# Side-chain changes in a minibinder against a phosphopantetheine attachment site

## The starting design

The starting design was a helical minibinder of 88 residues, modelled against a phosphopantetheine attachment site from Actinomycetes.

Target sequence: MGCEISVSDASNEVVEVVAREMGKILTAPPLGSSDDFFLCGGDSLRAVELISRITSRYQPVTSEGESALGSELLLAIFDEATPRGIAAIVERHIEARNH

Starting binder sequence: SPERARRIRRALRKILRDYGPELIRSGRLSGRSERKFREFMRTEEGREALEELRKLREVGKDPAFSERQKEALQKLIELAEEFAEAIQ

This is the structural model for those sequences.
């Protein structure tokens, strides 16, 4: 009986982007939002490649010093590596920039 | 094995969480942090993580990461290798 109204269009879009990028790296269809990247065939090298692609899309590489997205994703990916989990971190960074 | 994979992932997360931010901020670990890292790398858990941690070296060549991230990761791997092999 839940009302799970997700009003954040960025939230849904980001989950879909991460799921697709995970699939690309694994040479597979997009992962489900709760599918674990490592259980689907990922490893540390692939995980870091994923972080690179996500960071490039949402936080340009040329930013100096103050970029936290790549660092936060690197710390978190080995805990919960699902599209939903990664997207939540990305959304926090997007929200913080928009204030 | 799934259990071994989970242990390795947990060990990697511990290494990155406990030592990554300090390396990014200051370029080095304090003496206390180095001692703790050395002690961890001597454990089975730390040694099991070393192979996966080494794979992260390839990211140091990726232009998508900041120079601070690349430098911190390279230093982290160098320290981990040094501490894991200082048993002799």

All structures and binding outcomes described here were computed, and none was measured. Residues belong to the binder unless labelled as the target's.

In helix 1, R9 formed a salt bridge with target D36, while L12, R13 and L16 gathered around target F78. In helix 3, E52 hydrogen-bonded to target S44, K55 paired with target D43, and L56 and V59 rested against target V48. The following loop met target S52 through D62, A64 and F65, and Q69 in helix 4 hydrogen-bonded to target S71.

Each round changed the parent sequence, meaning the best design up to that point.

## Round 1: E to M at position 52, P to D at position 63

E52 hydrogen-bonded to the side chain and backbone of target S44, and loop residue P63 grazed target V61. Binding was predicted for this variant, and the result was a large loss relative to the parent sequence. No reliable complex emerged. Methionine cannot reproduce a carboxylate's hydrogen bonds, which may explain the loss.

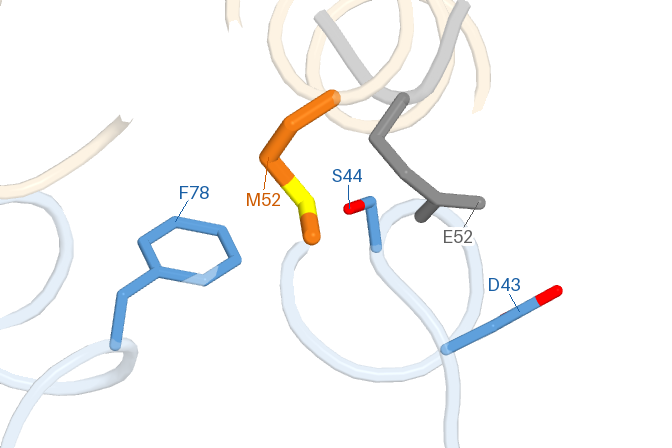
E to M at position 52, overlaid on the parent's pose, with the old side chain gray, the new one orange and target D43, S44 and F78 blue. The close-ups each come from a single predicted structure, whose polar contacts are dashed; the discussion ignores those that don't recur across predictions.

## Round 2: R to K at position 13, P to F at position 63, F to W at position 65

R13 lay against target F78 and D79, P63 brushed target V61, and F65 contacted target V48, I51 and S52. Taken together, the changes appeared to disfavor predicted binding. The variant's placement was uncertain, so crowding by the larger loop residues remained only a possible cause.

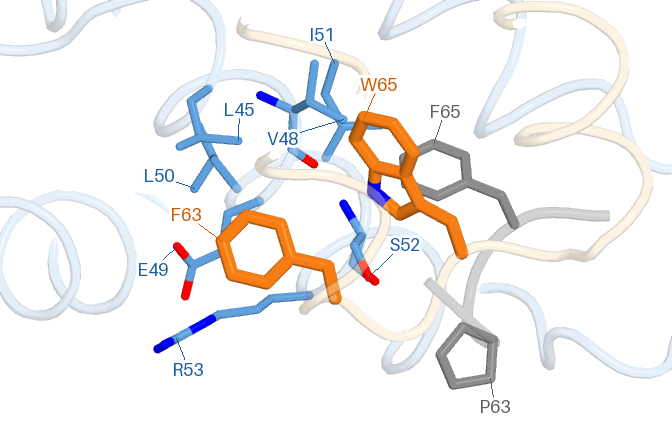
F to W at position 65 and P to F at position 63, overlaid on the parent's pose near target V48, I51 and S52.

## Round 3: E to N at position 52, A to S at position 64

E52 bonded to target S44, and A64 sat against target S52. The effect of the pair was to reduce predicted binding sharply. No dependable pose was obtained. Asparagine is polar but shorter than glutamate and uncharged, so it may have been unable to hold target S44.

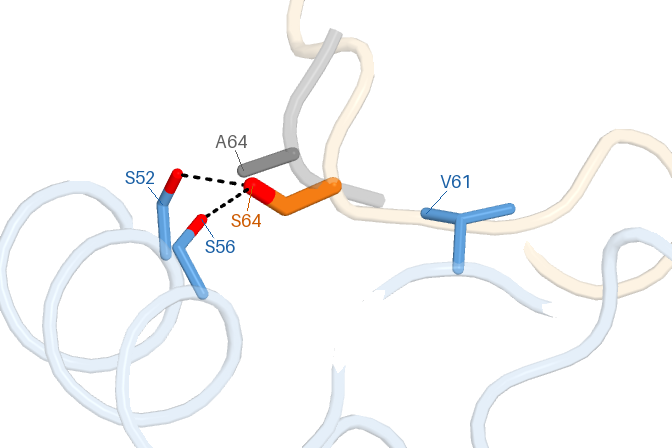
A to S at position 64, with target S52, S56 and V61.

## Round 4: R to L at position 9, L to A at position 16

R9 engaged target D36 and F38, and L16 touched target L74 and F78. When introduced into this binder, the changes severely impaired modelled binding. The binder could not be placed with confidence, plausibly because helix 1 had given up both a charge pair and hydrophobic bulk.

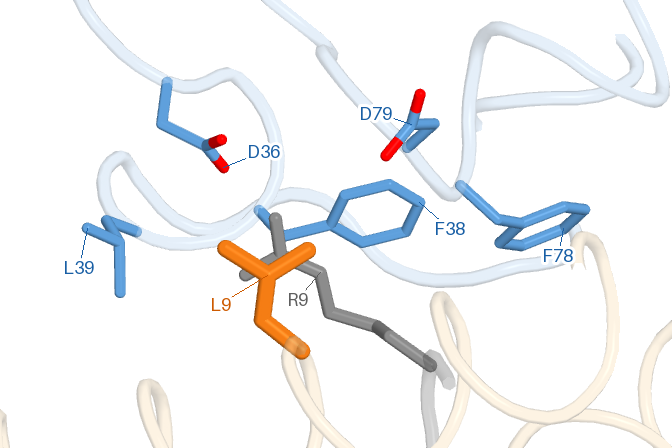
R to L at position 9, with target D36, F38 and F78.

## Round 5: T to S at position 43, E to A at position 58, Q to V at position 74

E58 in helix 3 leaned on target L45, whereas T43 in a loop and Q74 in helix 4 made no lasting contact. The binding prediction showed a gain, and the variant became the parent sequence. A58 now touched target V48, while S43 and V74 stayed off the interface. A methyl group may suit this nonpolar patch better than a carboxylate, although that change was not tested alone.

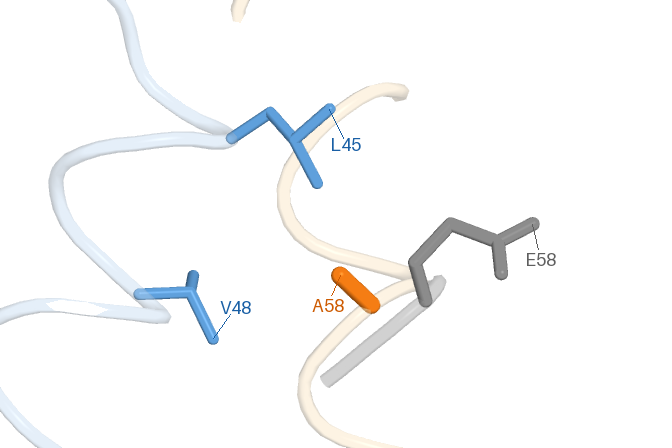
E to A at position 58, with target L45 and V48.

## Round 6: R to K at position 9, L to K at position 56, F to H at position 65

R9 paired with target D36, L56 contacted target S44 and F78, and F65 covered target V48 and I51. As a set, the changes appeared to disfavor computed binding strongly. No trustworthy pose resulted. Charged or polar groups facing hydrophobic target surface were a likely cause.

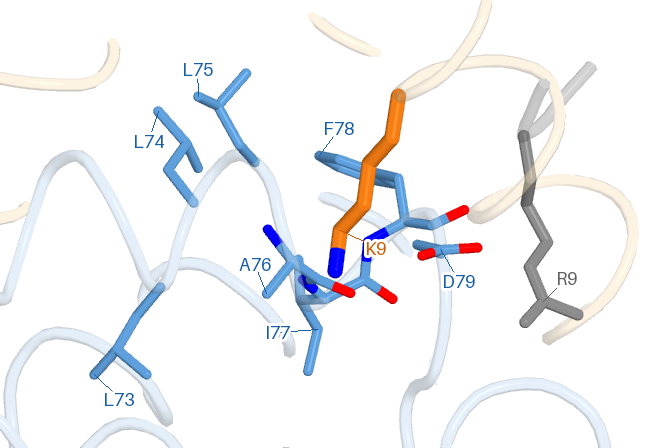
R to K at position 9, overlaid on the parent's pose, with target I77, F78 and D79.

## Round 7: E to P at position 51, L to I at position 73

E51 in helix 3 had no consistent target partner, and L73 in helix 4 skimmed target L74. What the pair did was boost predicted binding, and both changes were carried forward. Neither new residue held a target contact, so the contacts did not explain the gain.

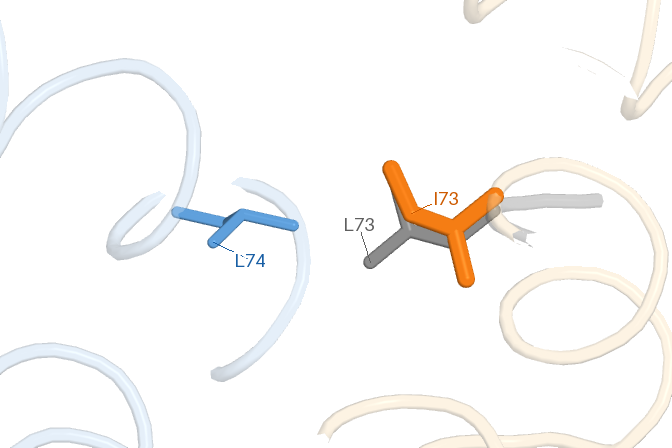
L to I at position 73, with target L74.

## Round 8: R to V at position 9, L to A at position 12, L to F at position 56

All three original residues touched target F78, and R9 also bridged to target D36. Once introduced, the changes impaired predicted binding.

V9 kept a contact with target F38 but lost the salt bridge, and A12 left the interface. F56 spread across target S44, V48, L74 and F78. R13 shifted to target F38 and the backbone of target I77, while R17 took over its salt bridge with target D79. The new contacts apparently did not offset the losses in helix 1.

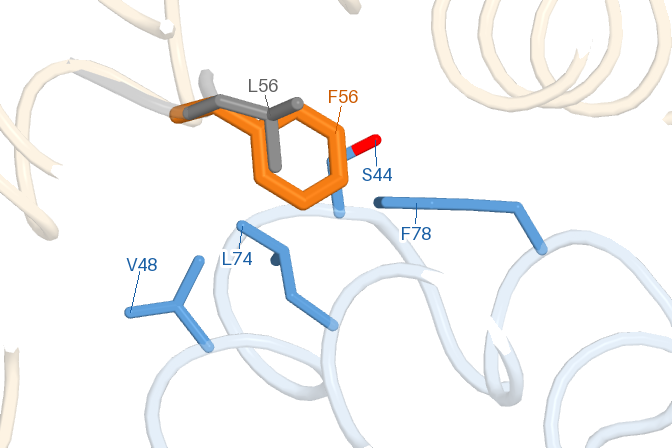
L to F at position 56, with target S44, V48, L74 and F78.

## Round 9: L to Y at position 16, E to I at position 52

L16 rested on target F78, and E52 hydrogen-bonded to target S44 beside the like-charged target D43. Modelled binding showed a large loss relative to the parent sequence. The pose was unresolved. Any relief of charge repulsion was probably outweighed by lost hydrogen bonds, tyrosine's bulk or both.

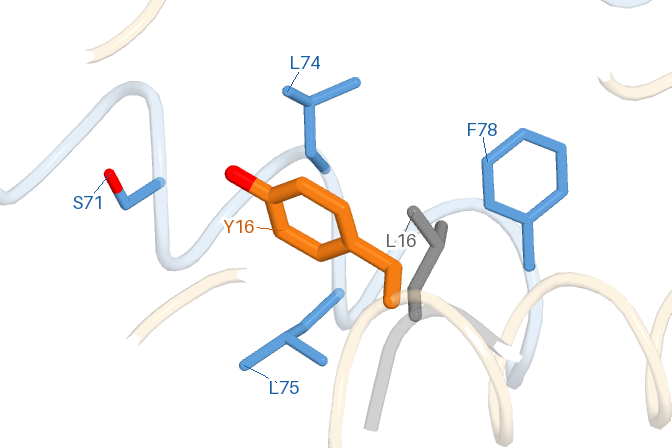
L to Y at position 16, with target S71, L74, L75 and F78.

## Round 10: L to V at position 12, F to M at position 65, E to K at position 67

L12 met target F78, F65 lay across target V48, I51 and G70, and E67 in helix 4 had no regular partner. Taken together, the changes appeared to disfavor predicted binding heavily.

V12 still reached target F78, but M65 only brushed target G70, and K67 stayed unengaged. Loss of the aromatic ring's packing seemed the likeliest cause, despite added contacts elsewhere, including I73 with target L74.

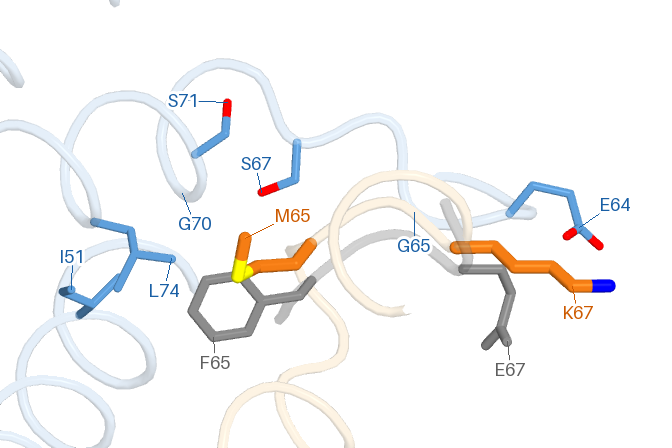
F to M at position 65 and E to K at position 67, with target I51, G70 and L74.

## Round 11: E to K at position 52, L to I at position 56

E52 and L56 both contacted target S44, and L56 also touched target F78. The net effect was a steep reduction in computed binding. No credible arrangement was found. Lysine might have complemented target D43, but its side chain cannot accept hydrogen bonds from target S44, which may have mattered more.

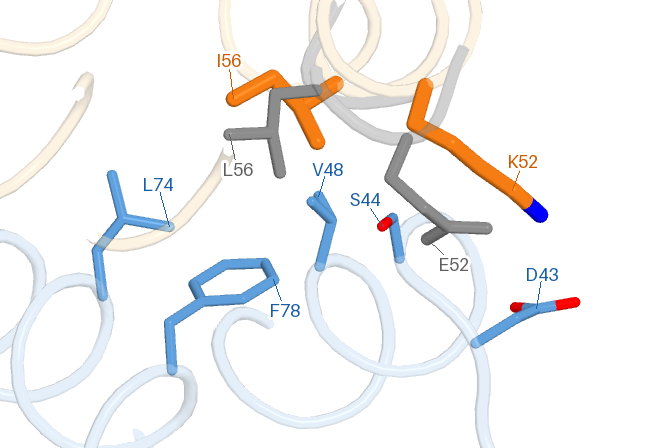
L to I at position 56 and E to K at position 52, with target D43, S44 and F78.

## Round 12: E to N at position 52, A to Y at position 64

E52 held target S44, and A64 nestled against target S52 and T55. In this binder, the changes greatly impaired predicted binding. The geometry was again uncertain. The asparagine shared with round 3 suggested a common cause, though tyrosine may also have crowded the loop.

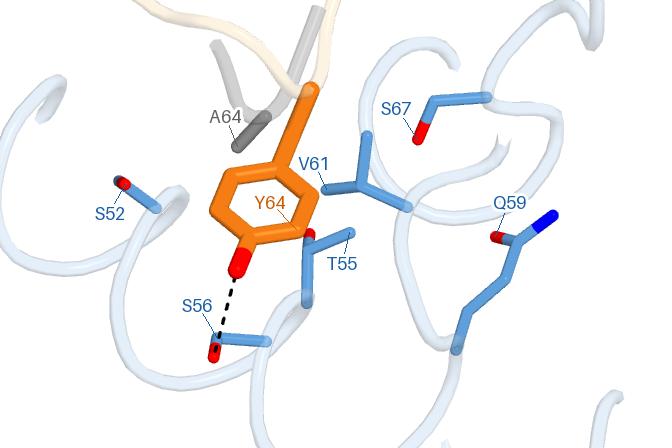
A to Y at position 64, with target S52, T55 and V61.

## Round 13: L to F at position 16, E to L at position 52, P to R at position 63

L16 contacted target F78, E52 bonded to target S44, and P63 lightly touched target V61. Binding was modelled, and the result fell far below the parent sequence. Without a reliable pose the changes could not be separated, but the loss fitted a need for glutamate's hydrogen bonds.

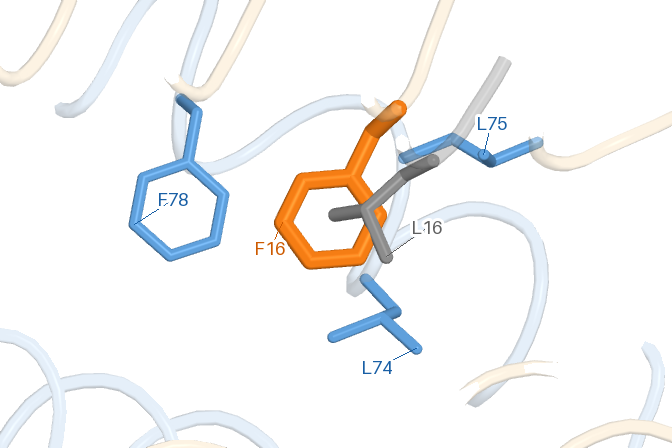
L to F at position 16, with target L74, L75 and F78.

## Round 14: R to K at position 17, E to L at position 52

R17 in helix 1 grazed target L75, and E52 hydrogen-bonded to target S44. As a pair, the changes appeared to disfavor modelled binding strongly.

K17 settled against target L75, and L52 against target S44 and F78. The hydrogen bonds at position 52 disappeared, as did the salt bridges from R9 to target D36 and from K55 to target D43. Nonpolar contact seemed a poor substitute for these polar interactions.

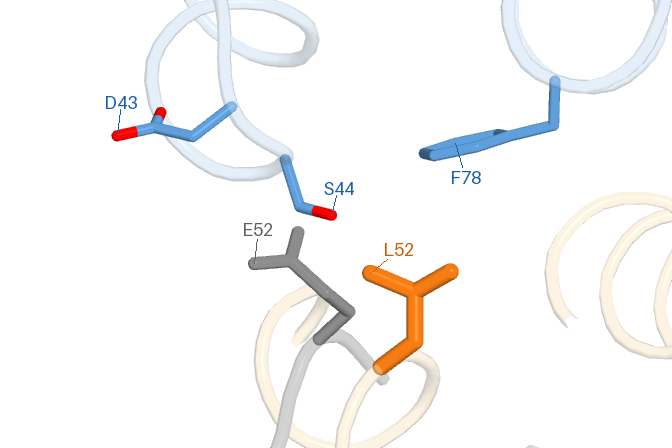
E to L at position 52, with target D43, S44 and F78.

## Round 15: D to S at position 62, E to I at position 71

D62 in the loop hydrogen-bonded to target S52, and E71 in helix 4 made no persistent contact. What these changes did was raise predicted binding, and the variant became the parent sequence. S62 kept the hydrogen bond, and I71 gained no partner. A neutral hydroxyl apparently sufficed, but the contacts left the gain unexplained.

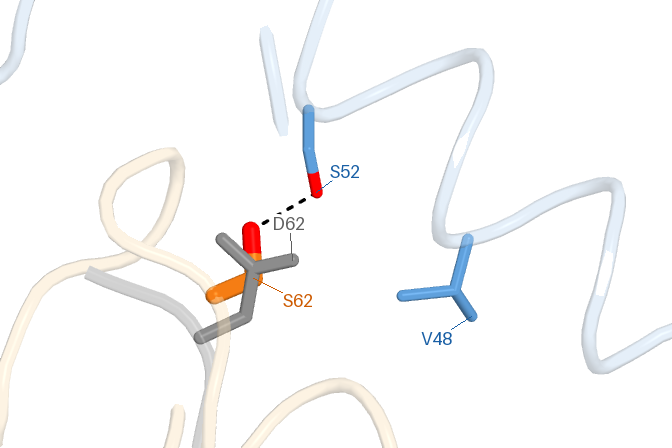
D to S at position 62, with target V48 and S52.

## Round 16: Q to E at position 69, V to E at position 74

In the parent's helix 4, Q69 now only skimmed target S67 and S71, and V74 lay off the interface. When introduced, the changes improved computed binding, and both were kept. E69 hydrogen-bonded to target S71, E74 remained unengaged, and A64 lost contact with target S52. A carboxylate may accept the serine's hydrogen bond better than an amide, though either change could have contributed.

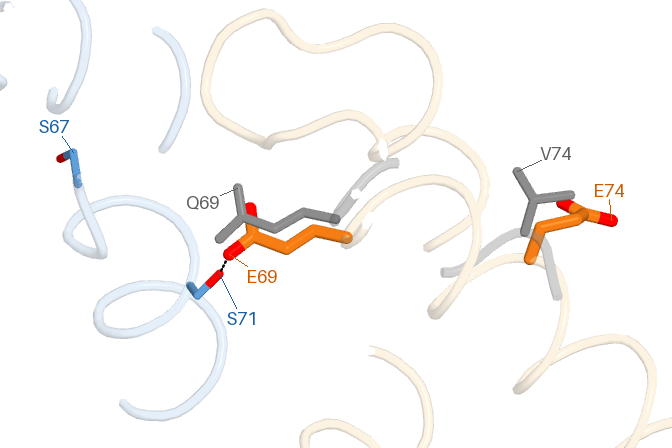
Q to E at position 69 and V to E at position 74, with target S67 and S71.

## Round 17: L to I at position 12, F to S at position 65

L12 touched target F78, and F65 covered target I51, G70 and L74. The binding prediction returned a large loss relative to the parent sequence. I12 retained its contact, whereas S65 held none. R13 gained packing against target F78 and E52 against target S44, which L56 no longer touched. As in round 10, removal of the ring was the probable cause.

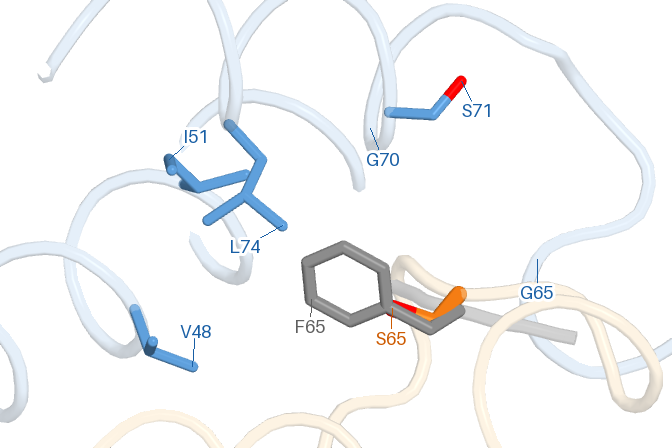
F to S at position 65, with target I51, G70 and L74.

## Round 18: R to K at position 10, R to Q at position 47

Neither R10 in helix 1 nor R47 in helix 3 touched the target consistently. Taken together, the changes appeared roughly neutral for predicted binding, and the parent sequence was retained. K10 and Q47 also stayed clear of the target, which probably explained the parity.

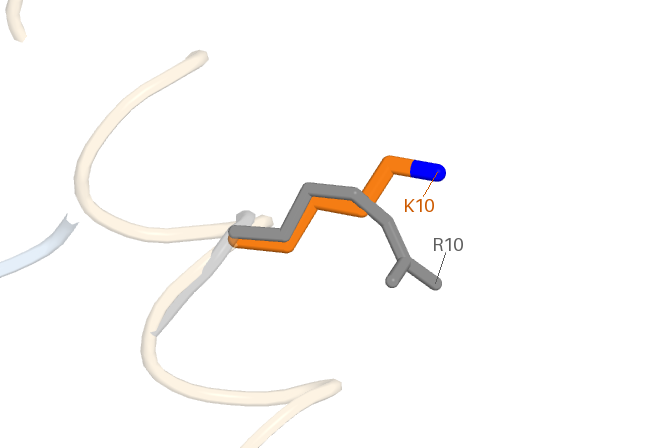
R to K at position 10, with no target residue near enough to be drawn.

## The resulting design

The best design overall came from round 16 and included the changes kept in rounds 5, 7 and 15, with E replacing V at position 74. Its predicted binding was far better than that of the starting design, and its interface was modelled with confidence.

Final binder sequence: SPERARRIRRALRKILRDYGPELIRSGRLSGRSERKFREFMRSEEGREALPELRKLRAVGKSPAFSEREKIAIEKLIELAEEFAEAIQ

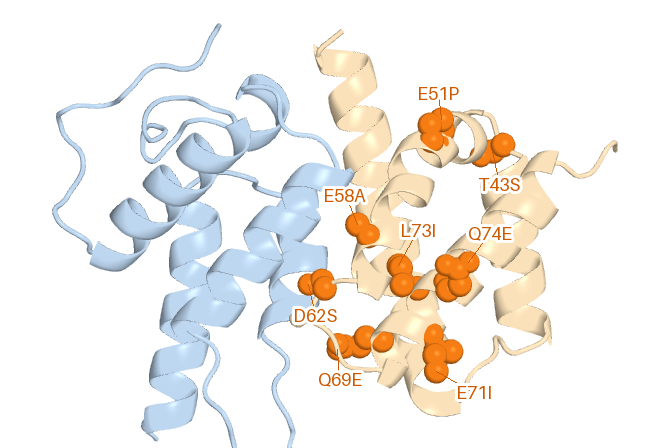
The whole final complex, with the target pale blue, the binder pale orange and side chains that differ from the start as orange spheres.

## What the predictions favor

Because every round combined changes, the preferences at single positions are inferences. The predictions most consistently favored glutamate at position 52, hydrogen-bonded to target S44, and phenylalanine at position 65, against target I51, G70 and L74. Every variant that replaced either fared worse.

They also favored leucines at positions 12, 16 and 56 around target F78, and arginine at position 9 opposite target D36. K55, paired with target D43, and V59, against target V48, were part of the interface but were never varied.

Predicted gains came with a small nonpolar residue at position 58, serine at position 62 facing target S52, and glutamate at position 69 facing target S71, alongside changes away from the interface. The predictions argued against giving up the hydrogen bonds to target S44, resizing or charging the leucines around target F78, and replacing the phenyl ring at position 65.